Scientist: The target is a bacterial 5-formyltetrahydrofolate cyclo-ligase: MKNSVLKERVRSAVLERRREMAFEDVYRKSSLIQKRLIGSPFYAEAGVILLYSSFSNEVLTDELFETAIREGREAAYPRVLRGGGRHLAFFKVKSLKELAPGSYDIPEPAEREERAQAGSFDLVVVPGVAFDEKGGRLGYGKGYYDRALSGIECPIVALAYEFQVLKEDIPVEPHDVRVSAIVTEKRLIATG

The starting nanobody, numbered sequentially along its chain, is: EVQLVESGGGLVQTGGSLRLSCTASGSISSLSSPGWYRQVPGTQYELVAGISSKGREFYEDSVKGRFTISRDNAKNTLYLQMNSLKPEDTGMYYCAGIKRRSNQFSWGQGTQVTVSS

Backbone model:
């Protein structure tokens, strides 16, 4: 079985389980996950944080954003750039009201001349479909994060539900981004 | 670049205490998010306790009230005081942190803690 076929089967199975989560579980587990990250050394050391806008039962991030802003930290969000290159740009925001649905209904900041540089982040928080215990990350298959975060020099922390963490290794390519840690509703896992 | 050396592990009876030490070959402040992690057979590395640059302490729920993390910057040493030990605390304990200008952990070689019933 080709790795691409295996990845798609894993992706489909995990997404089906995530899609079936009740609203109450998404909310409850997301709150536990966000509080666990907020209470961690990774967050304590971070003045500038890259977040993501939650989509399709992904772990929610709004509580994390509001806490960071209240504490005087800075937060940025990605925007998909037009073109065939699968590029993300990053923009700092001070309010969730600055995020509006993009062409994929995922809230994005407006494009502006001043971008946040990937090298300026102290903590990068990423979503994914599935993760392995070595920090392998299976995304939606578009490569946006892998391209945008190549060479990042700060912690990359995934937010995930426990069922998204697989015992089996995910077949990742050498240039795929690996995460430094995974935070679930049950624990914080160092993947190193 | 930075080498971490753990010590202080051993065999102890339930209810006993151990103090783990981790000495860094360079400055321990060259690591962000320094902390103690543990691995039991068949599990991943899980954060047990961490300490921020400003001294804020973090503990996993199962050890709160029993373990205390501390840091001595003059000695380049991270400590974990482990009291009221339980058999569930058995595992290999590692000192670790993320290298400055990196997204990768720097790990020590580990020290075994075994709690007998």
């Amino acid at each position: 079985m080709k790795n691409s076929v295996l990845k798609e089967r894993v992706r489909s199975a995990v997404l089906e389980r995530r899609r079936e989560m009740a609203f109450e579980d998404v909310y409850r587990k997301s709150s536990l996950i966000q509080k666990r990250l907020i209470g961690s050394p990774f967050y304590a050391e971070a003045g500038v944080i890259l977040l993501y806008s939650s989509f399709s039962n992904e772990v929610l991030t709004d509580e994390l954003f509001e806490t960071a802003i209240r504490e005087g930290r800075e937060a940025a969000y990605p925007r998909v750039l037009r073109g065939g290159g699968r590029h993300l740009a990053f923009f700092k925001v001070k309010s969730l009201k600055e995020l509006a649905p993009g062409s994929y209904d995922i809230p994005e900041p407006a494009e502006r001349e001043e971008r946040a540089q990937a090298g300026s982040f102290d903590l990068v928080v990423v979503p994914g479909v599935a993760f392995d215990e070595k920090g392998g990350r299976l995304g939606y298959g578009k490569g946006y994060y892998d391209r945008a975060l190549s060479g990042i020099e700060c912690p990359i922390v995934a937010l995930a539900y426990e069922f998204q963490v697989l015992k089996e290794d995910i077949p990742v390519e050498p240039h795929d981004v690996r995460v430094s840690a995974i935070v679930t509703e049950k624990r914080l896992i160092a993947t190193g | 670049e930075v080498q971490l050396v753990e010590s202080g592990g051993g065999l102890v009876q339930t209810g006993g205490s151990l103090r783990l030490s981790c000495t860094a070959s360079g400055s321990i402040s060259s690591l962000s998010s320094p902390g103690w992690y543990r691995q039991v057979p068949g599990t991943q590395y899980e954060l047990v306790a961490g300490i921020s640059s400003k001294g804020r302490e973090f503990y996993e729920d199962s050890v709160k009230g029993r373990f205390t993390i501390s840091r001595d910057n003059a000695k380049n040493t991270l400590y974990l005081q482990m009291n009221s030990l339980k058999p569930e605390d058995t595992g290999m304990y590692y000192c670790a942190g993320i290298k400055r200008r990196s997204n990768q952990f720097s790990w020590g070689q580990g020290t075994q803690v075994t709690v007998s019933s």

Colleague: All structures and binding changes here are computed predictions, not measurements.

Scientist: The binder's Ser102, in CDR3, forms a backbone-to-backbone hydrogen bond with the target's Glu153. Does the S102K mutant gain or lose predicted affinity?

Colleague: It loses a great deal, and no reliable bound structure emerges. Lysine would complement glutamate's charge, but its length may disturb the backbone pairing.

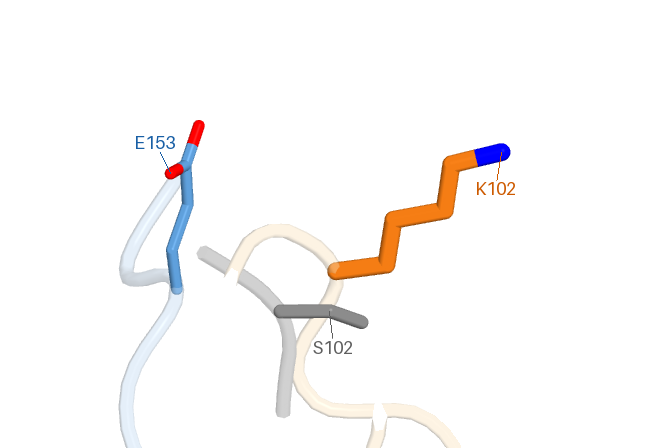
S102K beside the target's Glu153, with the old side chain gray, the new one orange and target residues blue. Dashes in these pictures mark polar contacts in a single prediction; the text follows the consensus of the predictions, so the two can differ.

Scientist: Phe58, in CDR2, rests against the target's Gly39, Ser40 and Pro41. Would you keep F58P or drop it?

Colleague: Drop it; predicted binding suffers badly, with no dependable placement on the target. Proline removes a broad aromatic face and constrains the backbone, and either could be responsible.

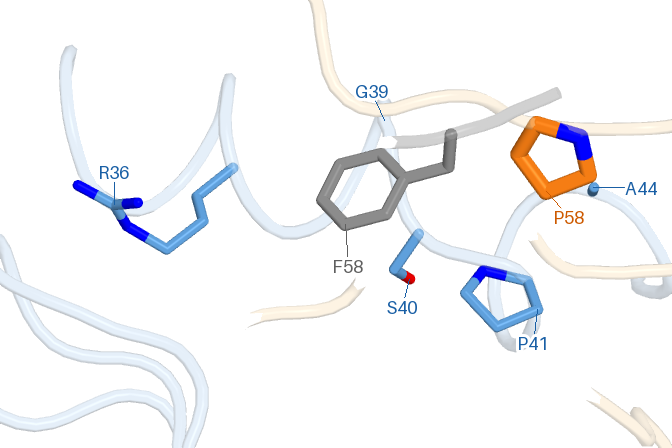
F58P with the target's Arg36, Gly39, Ser40, Pro41 and Ala44.

Scientist: Phe105, in CDR3, contacts the target's Phe42 and Ala190. Does F105V give better affinity than the best design so far?

Colleague: No, much poorer predicted affinity, and the binding arrangement becomes uncertain. Valine is hydrophobic too, but probably too short to span those residues.

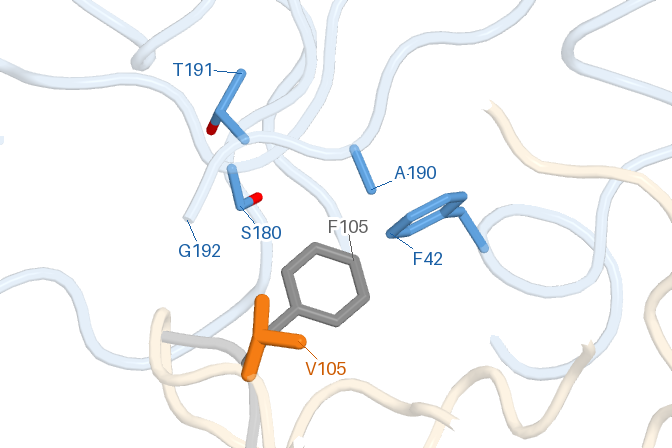
F105V with the target's Phe42, Ser180, Ala190, Thr191 and Gly192.

Scientist: Arg56, in CDR2, grazes the target's Ile38, Gly39 and Ala44. What happens to binding with R56Y?

Colleague: Predicted binding stays level, so we retain arginine. Tyrosine finds no lasting contact, suggesting this position contributes little.

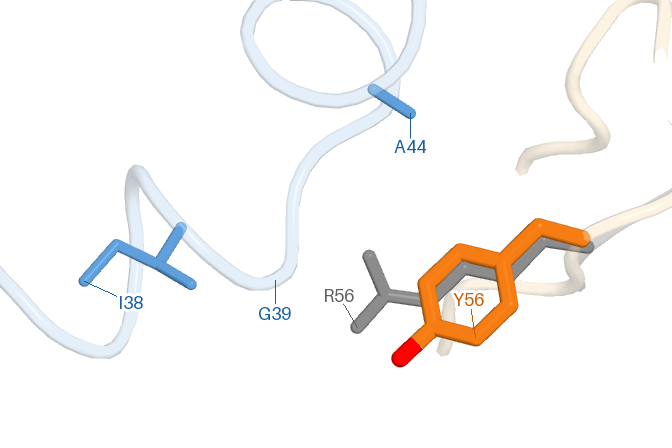
R56Y near the target's Ile38, Gly39 and Ala44.

Scientist: R56I/I98M replaces that same arginine along with CDR3's Ile98, which lies against the target's Phe42 and Pro155. Is affinity gained or lost?

Colleague: Neither; predicted affinity is about unchanged, and the pair isn't adopted. Ile56 makes no consistent contact. Met98 preserves the hydrophobic contacts and reaches the target's Ser180, while the binder's Arg100 gains a salt bridge to the target's Glu45. These additions bring no evident net benefit.

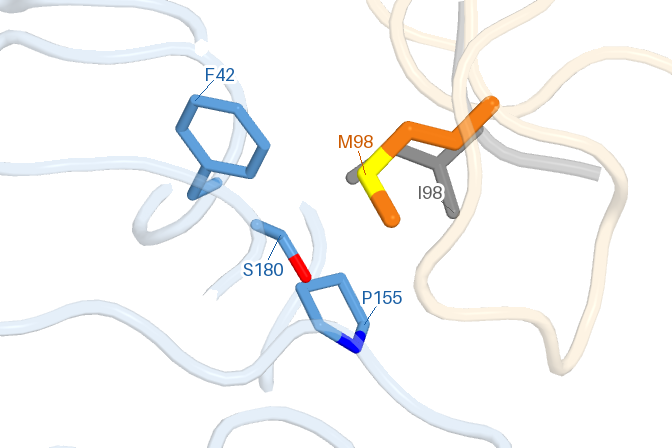
I98M with the target's Phe42, Pro155 and Ser180.

Scientist: Gly50, in CDR2, only brushes the target's Pro41. Keep G50L or drop it?

Colleague: Drop it; predicted binding falls sharply, leaving no convincing complex. There may be no room for leucine where glycine sits.

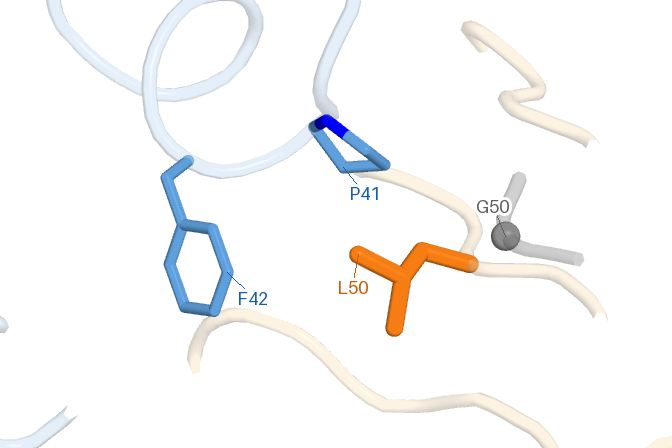
G50L near the target's Pro41 and Phe42.

Scientist: Arg101, in CDR3, leans against the target's Glu153. Does R101M beat the best design so far?

Colleague: No, its predicted affinity is far poorer, with no trustworthy bound arrangement. Losing a positive charge near glutamate might matter in this version of the loop, but the cause is unsettled.

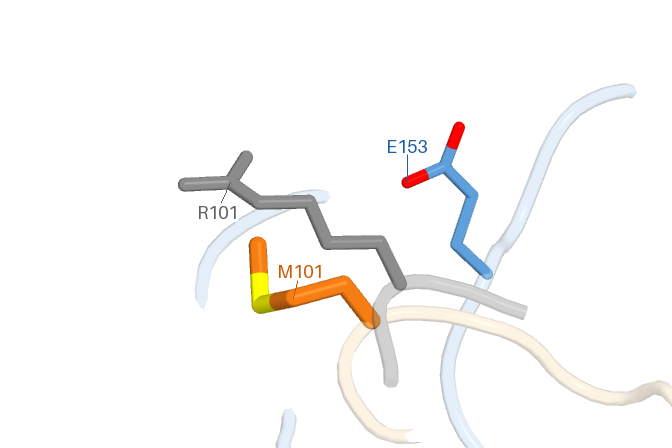
R101M beside the target's Glu153.

Scientist: Gln104, also in CDR3, has no persistent contact with the target. What does Q104R do to binding?

Colleague: Binding probably improves, making this the best design so far. Arg104 only skims the target's Arg178, a like charge, so the contacts don't explain the predicted gain.

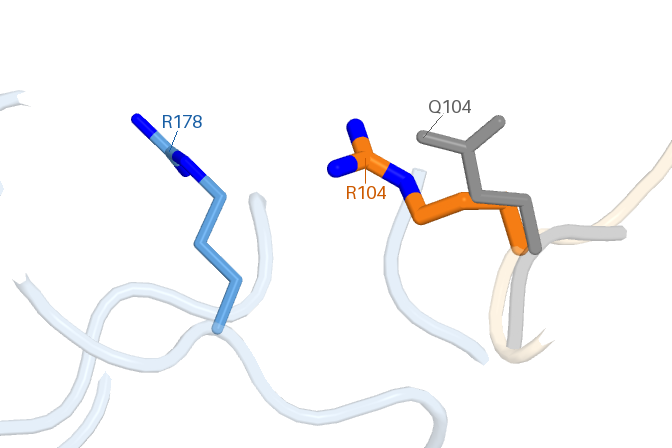
Q104R near the target's Arg178.

Scientist: On that design, S102D/R104S replaces the serine paired with the target's Glu153 backbone and the arginine skimming its Arg178. Does affinity rise or fall?

Colleague: It is predicted to fall steeply, and the binder has no reliable placement. Aspartate may repel Glu153, but the helpful Arg104 disappears too, so neither substitution can be singled out.

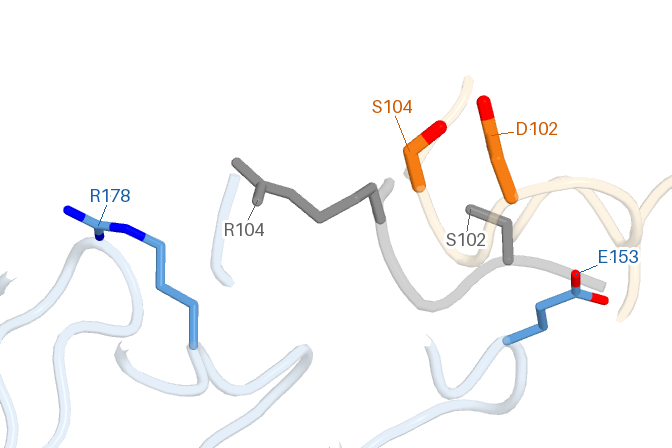
S102D/R104S with the target's Glu153 and Arg178.

Scientist: In the best design so far, Arg101 both touches the target's Glu153 and forms a salt bridge with it. Would you keep R101A?

Colleague: Drop it; predicted binding suffers heavily, again without a credible complex. Alanine cannot form that bridge, though an altered loop shape could also be responsible.

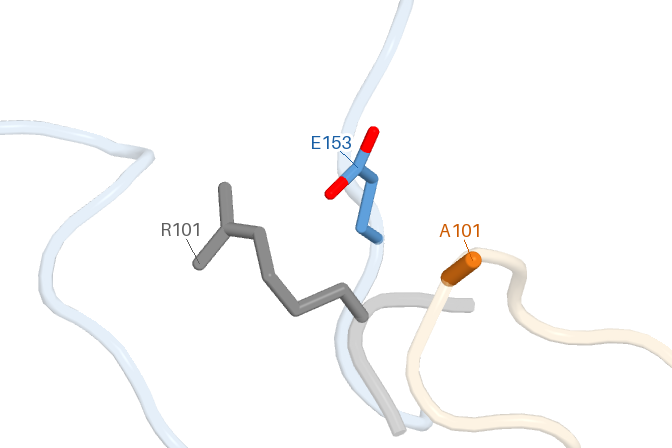
R101A beside the target's Glu153.

Scientist: Back to Phe105, against the target's Phe42 and Ala190. Does F105W give better affinity than the best design so far?

Colleague: Yes, better predicted affinity, and we carry it forward. Tryptophan retains both contacts, reaches the target's Gly192 and hydrogen-bonds to its Ser180 backbone. A larger ring with a hydrogen-bond donor seems to suit this site.

Nearby, the binder's Arg100 gains a salt bridge to the target's Glu45, framework Gln44 bonds to the target's Glu133 backbone, and Trp107 reaches Gly192 too. The binder's Arg101 loosens from Glu153, and its Asn103 loses contacts with the target's Ile156 and Ser180.

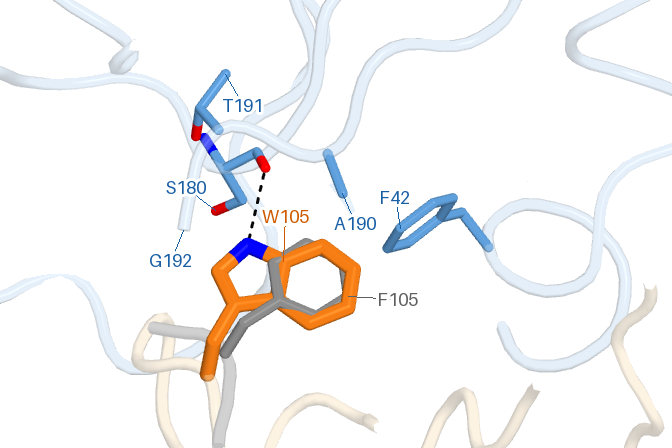
F105W with the target's Phe42, Ser180, Ala190, Thr191 and Gly192.

Scientist: Ser102 still pairs with the backbone of the target's Glu153. What happens with S102R?

Colleague: Binding probably deteriorates, so serine stays. Arg102 holds no stable contact. The binder's Asn103 instead touches Glu153 and hydrogen-bonds to the target's Ser180 and Cys154 backbone, apparently without compensating. As with lysine, a long side chain may displace the loop.

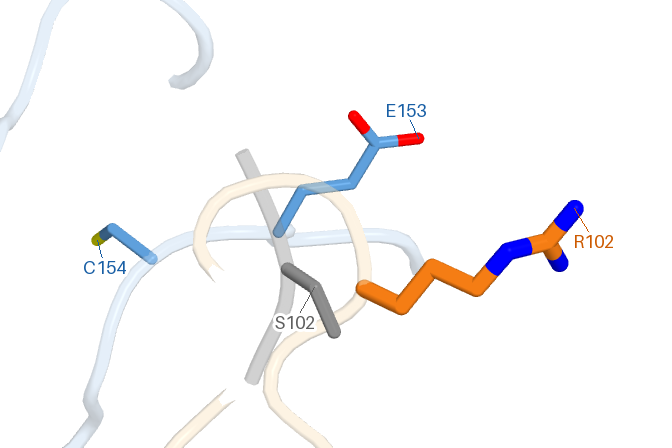
S102R with the target's Glu153 and Cys154.

Scientist: Arg100 has its salt bridge to the target's Glu45. Does R100Q gain or lose affinity?

Colleague: Neither; predicted affinity holds about steady, and we retain arginine. Glutamine makes no lasting contact, so the bridge seems dispensable, perhaps because water competes for those charges.

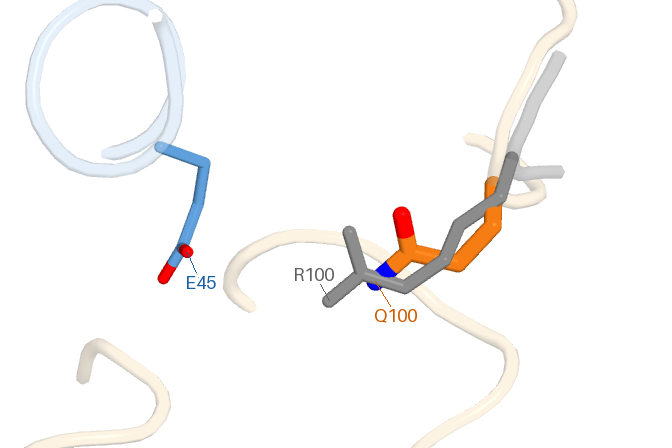
R100Q near the target's Glu45.

Scientist: Ser32, in CDR1, lightly touches the target's Glu45 and Pro155, and Arg101 now just grazes its Glu153. Keep S32G/R101G or drop it?

Colleague: Keep it; predicted binding improves, giving a new best design so far. Gly32 still brushes Glu45, and Gly101 brushes Glu153. The binder's Ser33 leaves the target's Phe42 to nestle against Pro41 and hydrogen-bond to its backbone, while framework Leu47 also gains contact with Pro41.

Glycine's flexibility may let the loops settle, but neither substitution alone can be credited. Methionine and alanine at 101 came before Trp105, when the arginine was more engaged, so context may explain the contrast.

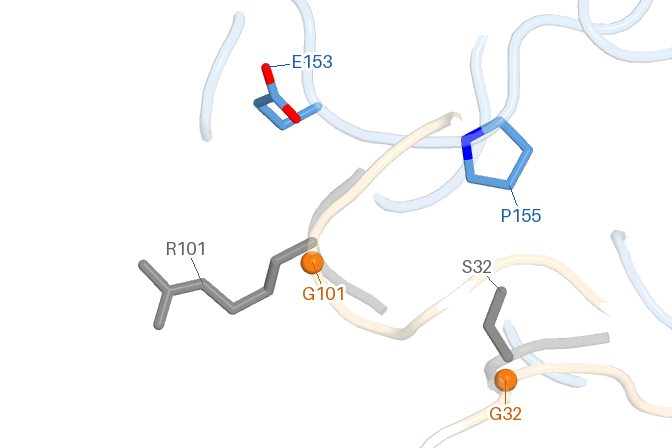
S32G/R101G with the target's Glu153 and Pro155.

Scientist: Ser33 now touches the target's Pro41 and bonds to its backbone. Does S33I improve on the best design so far?

Colleague: No, predicted affinity is poorer. Isoleucine contacts the target's Pro41 and Phe42, but the hydrogen bond is gone. A small polar side chain seems more useful here than extra hydrophobic surface.

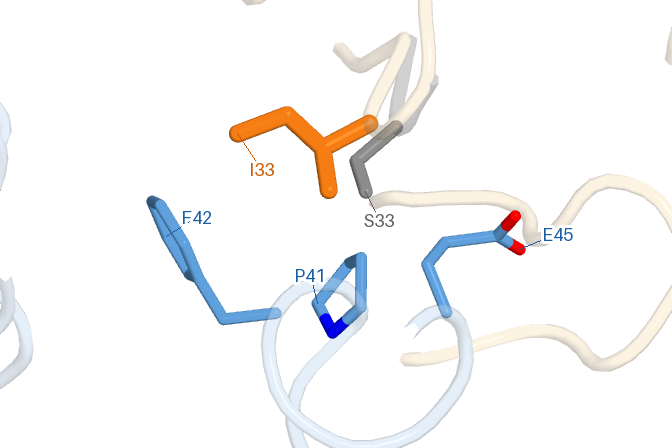
S33I with the target's Pro41, Phe42 and Glu45.

Scientist: And what happens when S102G replaces the serine paired with the target's Glu153 backbone?

Colleague: Binding probably stays level, so serine remains. Gly102 lightly touches the target's Glu153, Cys154 and Pro155, while the binder's Asn103 takes over the backbone pairing. The binder also loses Ser33's hydrogen bond and Leu47's contact with the target's Pro41. Apparently a small residue at 102 lets the loop preserve its pairing through a neighbor.

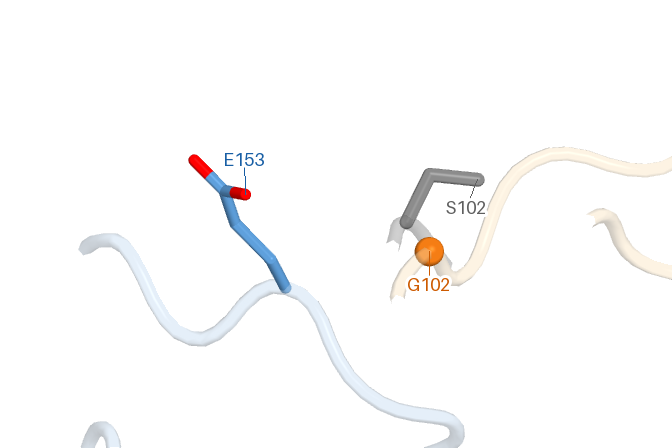
S102G beside the target's Glu153.

Scientist: Which design is best overall?

Colleague: The one carrying S32G/R101G/Q104R/F105W, with a confidently modelled interface and far better predicted binding than the start: EVQLVESGGGLVQTGGSLRLSCTASGSISSLGSPGWYRQVPGTQYELVAGISSKGREFYEDSVKGRFTISRDNAKNTLYLQMNSLKPEDTGMYYCAGIKRGSNRWSWGQGTQVTVSS

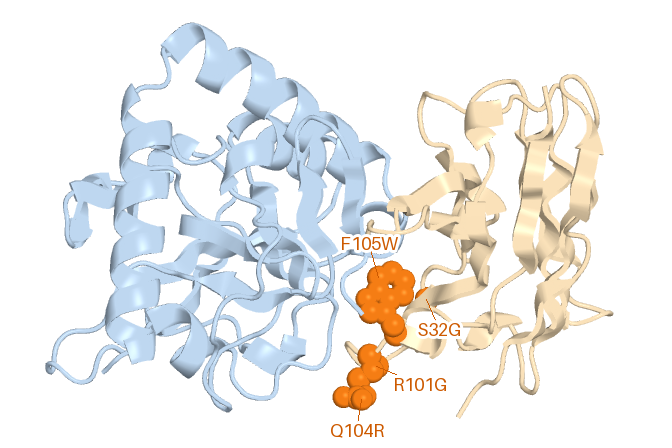
The final complex, with the target pale blue, the binder pale orange and side chains that differ from the start as orange spheres.

Scientist: What does this target want from a binder?

Colleague: The predictions favor covering its hydrophobic patch around Pro41, Phe42, Pro155 and Ala190. On the binder, that means a large aromatic at 105, preferably tryptophan, phenylalanine at 58 and a hydrophobic residue at 98. They also favor glycine at 50, serine at 33, and a small, uncharged residue at 102, letting CDR3 pair with the target's Glu153 backbone. Arg104 and the glycine pair at 32 and 101 help for less certain reasons, while 56 and 100 tolerate the changes tried.

The framework supplies further modelled contacts, none tested by substitution. The binder's Tyr45 and Leu47 pair with the backbones of the target's Ala190 and Leu188, and its Glu46 and Glu60 form salt bridges with the target's Arg187 and Arg36.

The predictions argue against bulk at binder positions 33 and 50, long charged side chains at 102, proline at 58 and a small side chain at 105. They also caution against methionine or alanine at 101 while its arginine is engaged with the target's Glu153.